An exposed β-strand edge beside a greasy helical surface poses a double chemical problem: a binder must satisfy backbone hydrogen bonds while fitting side chains against the nonpolar patch next door. Here that site belonged to a putative DsbA family dithiol-disulfide isomerase from Pseudomonadota. All structures and binding changes below were computational predictions, not observations.

Target sequence: MTAHLKIDFVSDIACPWCIIGLRALEEALAQSVDALDAEIVFQPFELNPTMPAGGQNIGEHVAQKYGSTREQSAANRAMIVGRAAELGFTMVMNDDSRIYNTFDAHRLLHWASIEGRQSALKHALFNTNFTDNADPGDHQVLIAAAAKAGLDPVTAGEVLNSGRYADEVRHAEEY

Starting binder: MRLRIRDEDDKREIMIMIEFRKDGDGSFKLYVDNPAVYEILKYFIKRYGYSKISVRREKDDDYNIVF

This 67-residue minibinder paired its first strand with the target's edge and laid a helix alongside. Each design edited the running best, initially this starting binder.

## Design 1

Aspartate 7 became glutamine, glutamate 8 isoleucine, glutamate 19 lysine and tyrosine 43 glutamate. Asp7 had touched target Leu5, Glu8 target His4 and Lys6, and Tyr43 target Glu27, Ala28 and Gln31; Glu19 had no steady contact.

Predicted recognition of the target was far better, and all four edits were carried forward. Gln7 and Ile8 preserved the strand contacts, while Glu43 touched only target Ala28. Isoleucine's preference for strands may have helped, though no edit was isolated.

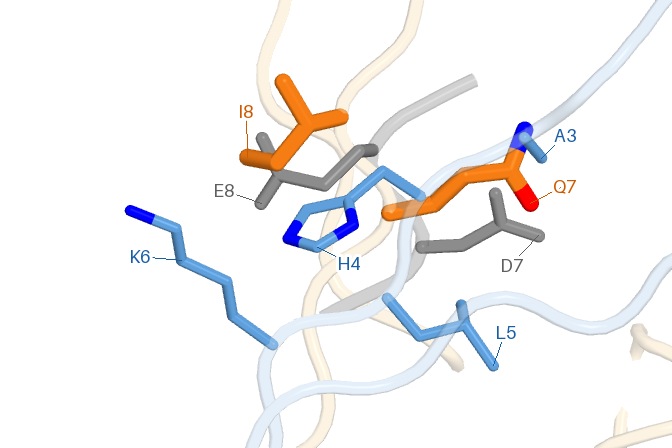
Glutamate 8 to isoleucine and aspartate 7 to glutamine, with old side chains gray, new ones orange and target Ala3, His4, Leu5 and Lys6 blue. These views use one predicted model apiece and draw its polar contacts as dashes; the text counts only contacts that most of the models share.

## Design 2

The edits were arginine 2 to lysine and noncontacting glycine 26 to alanine. Arg2 had paired with target Val10 and hydrogen-bonded to target Tyr175's backbone.

The modelled variant was seemingly a weaker binder. Lys2 kept the pairing but lost the Tyr175 bond, perhaps lacking arginine's reach.

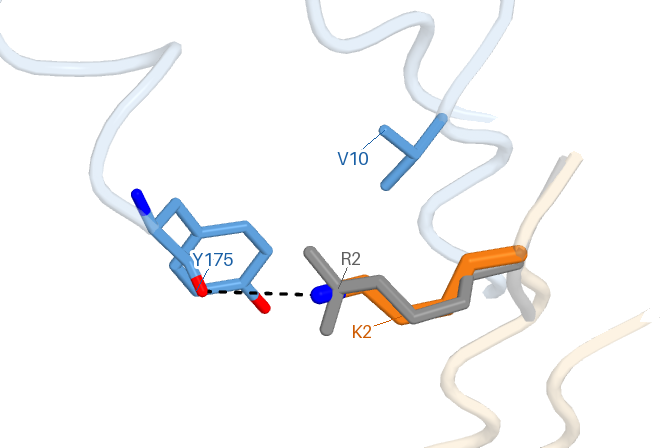
Arginine 2 to lysine, with target Val10 and Tyr175.

## Design 3

Arginine 6 became glutamate, isoleucine 40 phenylalanine, tyrosine 48 tryptophan and lysine 52 valine. Arg6 had salt-bridged target Asp8, Ile40 had touched target Leu29 and Leu36, and Tyr48 and Lys52 had met target Trp17.

Predicted binding worsened. Phe40 reached more of the target's leucines, but positions 48 and 52 left Trp17, and both binder Arg4 and position 6 lost their Asp8 bridges. Placing glutamate near that aspartate probably introduced repulsion.

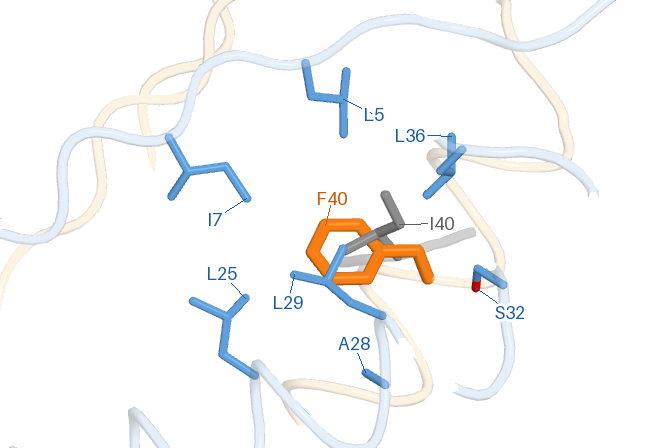
Isoleucine 40 to phenylalanine, with target Leu5, Leu25, Ala28, Leu29 and Leu36.

## Design 4

Methionine 1 became serine, arginine 4 lysine, phenylalanine 44 isoleucine and lysine 52 arginine. On the target, Met1 had touched Phe9, Cys18 and Gly21; Arg4, Asp8 and Tyr175; Phe44, Gly21, Ala24 and Leu25; and Lys52, Trp17.

The computed interaction lost much of its strength, with no reliable placement of the binder. Shrinking two nonpolar side chains may have left the helical surface poorly covered.

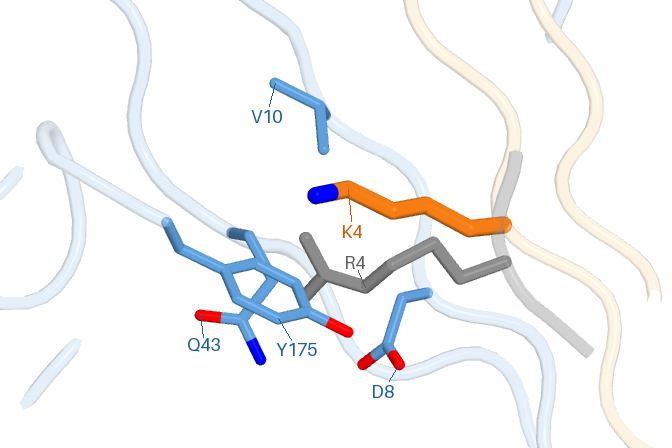
Arginine 4 to lysine, with target Asp8, Val10 and Tyr175.

## Design 5

Methionine 1 and arginine 2 became leucines, leucine 3 tyrosine and lysine 52 valine. The first three had gripped the target around Phe9 and Val10, while Lys52 had touched target Trp17.

For predicted binding, the combination was severely detrimental. No convincing complex emerged, leaving the cause uncertain.

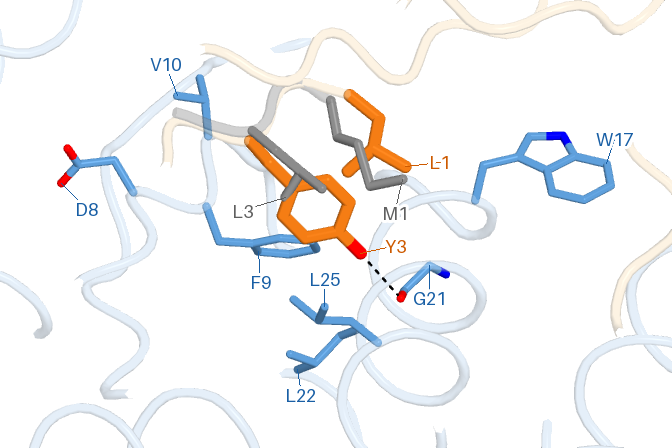
Methionine 1 to leucine and leucine 3 to tyrosine, with target Phe9, Val10, Gly21 and Leu25.

## Design 6

The edits were arginine 12 to aspartate and aspartate 23 to isoleucine, neither in steady contact with the target.

With both included, the binder was expected to far outbind the running best, so they were carried forward. Neither new residue made contact, but binder Met1 traded target Phe9 and Gly21 for Cys15, and binder Phe67 reached that Phe9. An indirect effect through the binder's sheet was plausible.

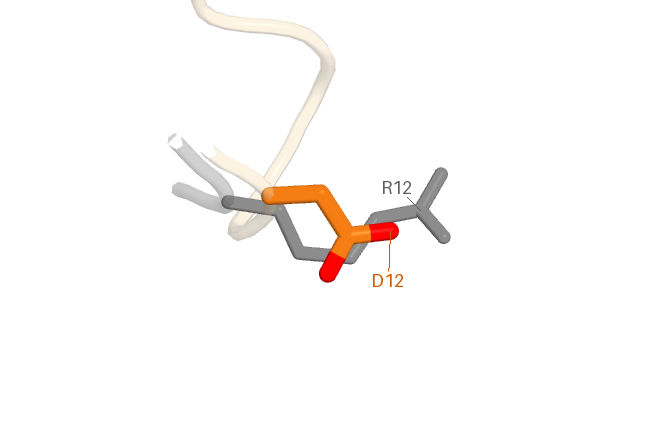
Arginine 12 to aspartate, with no target residue close enough to draw.

## Design 7

Arginine 6, a salt-bridge partner of target Asp8, became lysine, and noncontacting asparagine 34 became aspartate.

Predicted recognition was far poorer. Lys6 kept its backbone pairing but lost the bridge, suggesting that charge alone could not replace arginine's forked guanidinium group. Binder Met1 and Phe67 also lost their newly gained contacts.

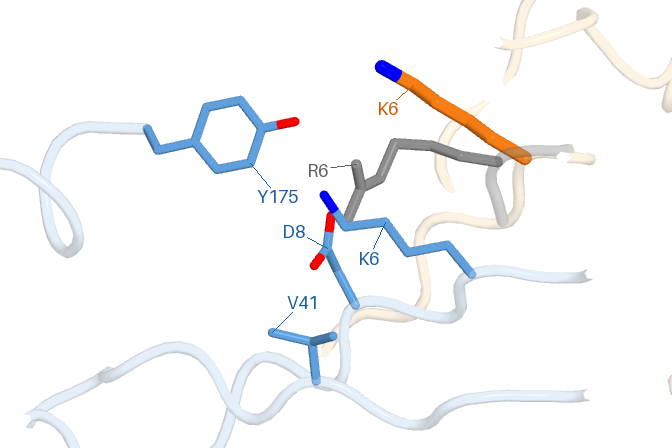
Arginine 6 to lysine, with target Lys6, Asp8 and Tyr175.

## Design 8

The edits were glutamine 7 to methionine and lysine 52 to alanine. Gln7 had rested on target Ala3 and Leu5, while Lys52 had grazed target Trp17.

In the model, this seemed a much weaker binder. Both replacements touched the same partners, so local contacts explained little, although binder Ile8 lost target Lys6 and the Met1 and Phe67 gains disappeared.

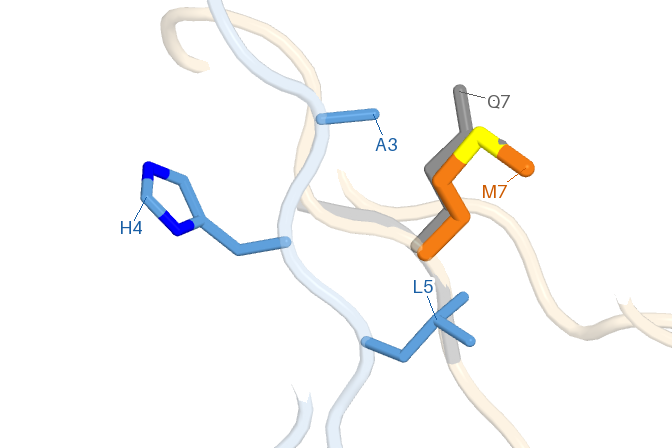
Glutamine 7 to methionine, with target Ala3, His4 and Leu5.

## Design 9

Leucine 3, against target Phe9, became tryptophan, and isoleucine 40, against target Leu29 and Leu36, became leucine.

Computed binding worsened sharply. Both replacements touched more of the target, including Leu25, yet binder Phe67 left target Phe9. The bulky indole may have crowded its neighbours.

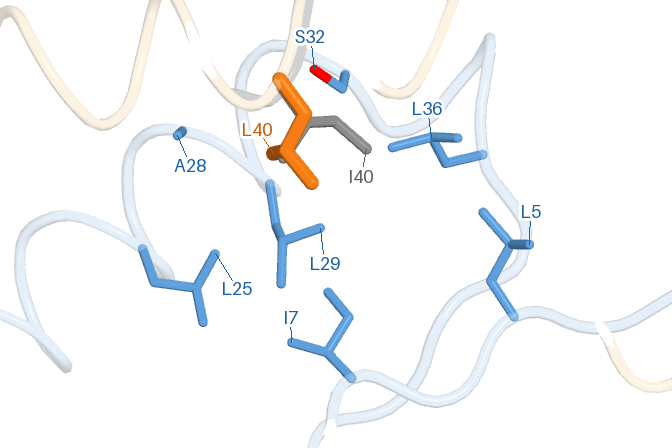
Isoleucine 40 to leucine, with target Leu25, Ala28, Leu29 and Leu36.

## Design 10

Methionine 1 became glutamate, leucine 3 and glutamine 7 isoleucines, and arginine 47 glycine. On the target, Met1 had touched Cys15 and Cys18, Leu3 Phe9, and Gln7 Ala3 and Leu5; Arg47 had bonded to Glu27 and Gln31.

The predicted interaction fell far short of the running best. The binder's strand realigned, putting Glu1 beside target His4 and Ile7 against target Trp17. Charging a nonpolar anchor and removing a salt bridge may have unsettled the original arrangement.

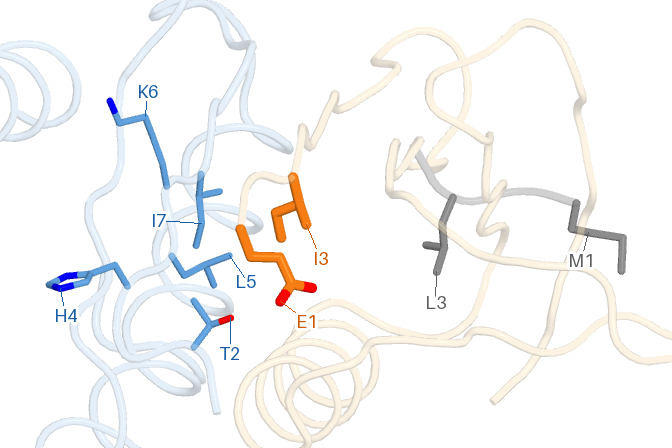
Leucine 3 to isoleucine and methionine 1 to glutamate, with the old binder laid onto the new pose near target His4, Leu5, Lys6 and Ile7.

## Design 11

Isoleucine 5 became tryptophan, arginine 6 tyrosine, glutamate 43 phenylalanine and phenylalanine 67 isoleucine. They had contacted target Ile7, Asp8, Ala28 and Phe9, respectively.

These edits were predicted to be highly detrimental. Phe43 added target Glu27 and Gln31, but the other three lost steady contact, which probably outweighed that gain.

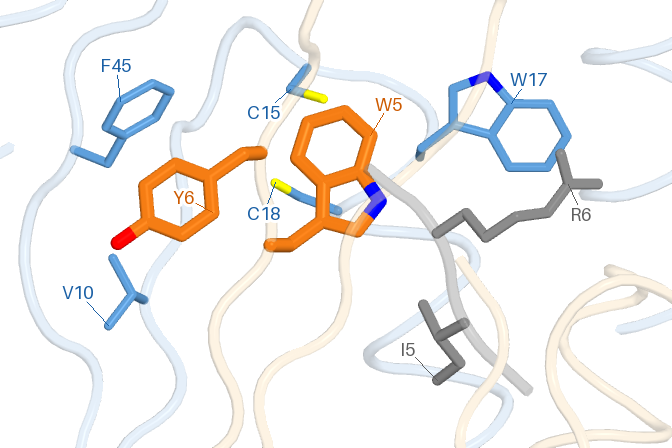
Arginine 6 to tyrosine and isoleucine 5 to tryptophan, with the old binder laid onto the new pose near target Val10, Cys15, Trp17 and Cys18.

## Design 12

Arginine 2, bonded to target Val10 and Tyr175, became lysine, and noncontacting glycine 24 became leucine.

With these included, the binder was expected to badly underperform the running best. Lys2 again missed Tyr175, and replacing a flexible glycine may have strained the binder's loop.

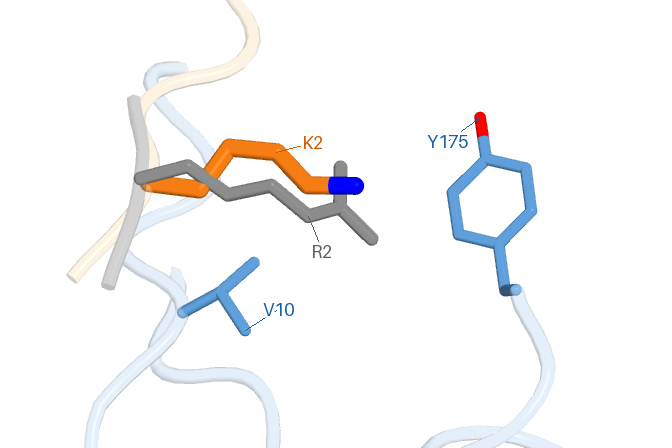
Arginine 2 to lysine, beside target Val10 and Tyr175.

## Design 13

Arginine 6 and phenylalanine 44 became asparagines, noncontacting aspartate 10 leucine and arginine 47 lysine. The arginines had bridged target Asp8 and Glu27, and Phe44 had covered target Gly21, Ala24 and Leu25.

Modelled recognition was far poorer, with no dependable binding arrangement. Small, polar asparagine probably suited neither the salt bridge nor the greasy patch.

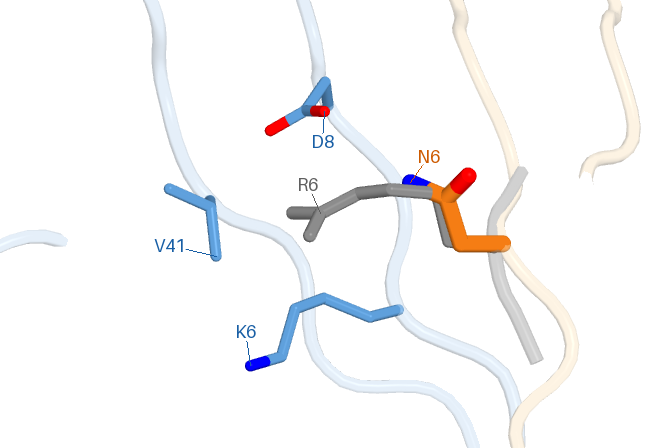
Arginine 6 to asparagine, with target Lys6, Asp8 and Val41.

## Design 14

Arginine 6, bridging target Asp8, became lysine, and noncontacting glycine 26 became tryptophan.

The modelled variant appeared to bind much more weakly. Trp26 found no partner and Lys6 again missed the bridge, strengthening the case for arginine.

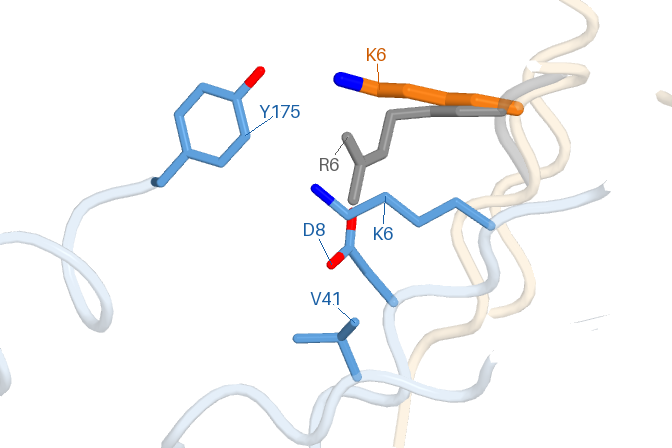
Arginine 6 to lysine, beside target Lys6, Asp8 and Val41.

## Design 15

Arginine 2 became methionine, arginine 6 tyrosine, noncontacting aspartate 10 serine and tyrosine 48 leucine. The arginines had bonded to target Tyr175 and Asp8, and Tyr48 had covered target Trp17, Ile20 and Gly21.

Predicted binding dropped steeply. The strand stayed paired, but both arginine bonds vanished and Leu48 missed Trp17, suggesting that backbone pairing needed side-chain support.

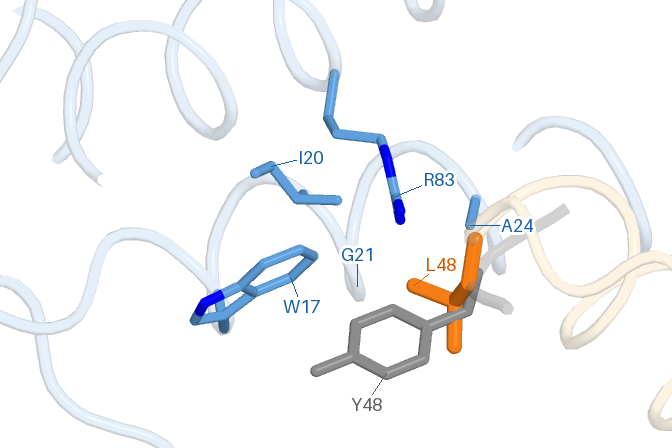
Tyrosine 48 to leucine, with target Trp17, Ile20, Gly21, Ala24 and Arg83.

## Design 16

Arginine 2 became glutamine, isoleucine 5 leucine, and isoleucine 8 and phenylalanine 44 methionines. The first three had lined the target's strand at Val10, Ile7 and His4; Phe44 had covered target Gly21, Ala24 and Leu25.

The computed interaction lost considerable strength, and the binder's placement was uncertain, as in every design replacing Phe44. A flat ring may have best suited the shallow surface left by glycine and alanine.

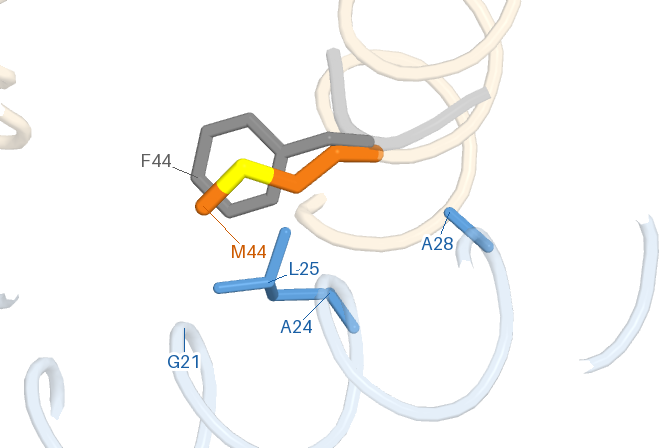
Phenylalanine 44 to methionine, with target Gly21, Ala24, Leu25 and Ala28.

## Design 17

The edits were glycine 24 to leucine and aspartate 61 to glycine, both in loops without steady target contact.

For predicted binding, the pair was strongly detrimental. Neither gained a partner, and binder Met1 lost target Cys15. Contacts explained little; altered loop geometry was one possibility.

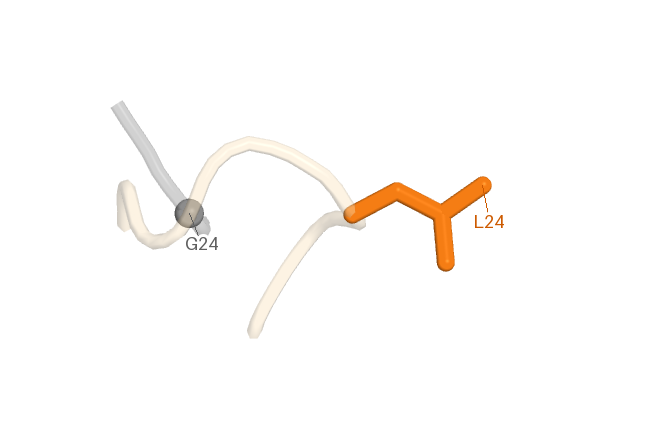
Glycine 24 to leucine, with the old binder laid onto the new pose and no target residue close enough to draw.

## What the predictions favored

Design 6 was the overall best, predicted to bind far better than the start. It carried Gln7, Ile8, Asp12, Lys19, Ile23 and Glu43.

Final binder: MRLRIRQIDDKDEIMIMIKFRKIGDGSFKLYVDNPAVYEILKEFIKRYGYSKISVRREKDDDYNIVF

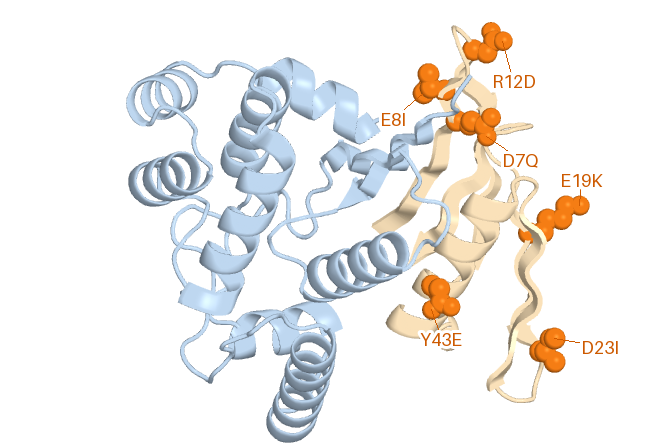
The final complex, with the target pale blue, the binder pale orange and side chains differing from the start as orange spheres.

The predictions favored a strand paired with target His4, Lys6, Asp8 and Val10, with binder arginines at 2, 4 and 6 bonding to target Tyr175 and Asp8. Nonpolar binder Met1, Leu3, Ile5 and Phe67 covered the target's cysteines, Phe9 and Ile7. The binder's helix supplied Ile40 for target Leu29 and Leu36, aromatic Phe44 and Tyr48 for the surface from target Trp17 to Leu25, and Arg47 for target Glu27.

Edits always came in groups, so individual preferences remained inferences. Still, the predictions argued against replacing the strand's arginines, even with lysine, removing Phe44's ring, enlarging Leu3 or Ile5 merely to fill space, or assuming that positions away from the interface could change freely.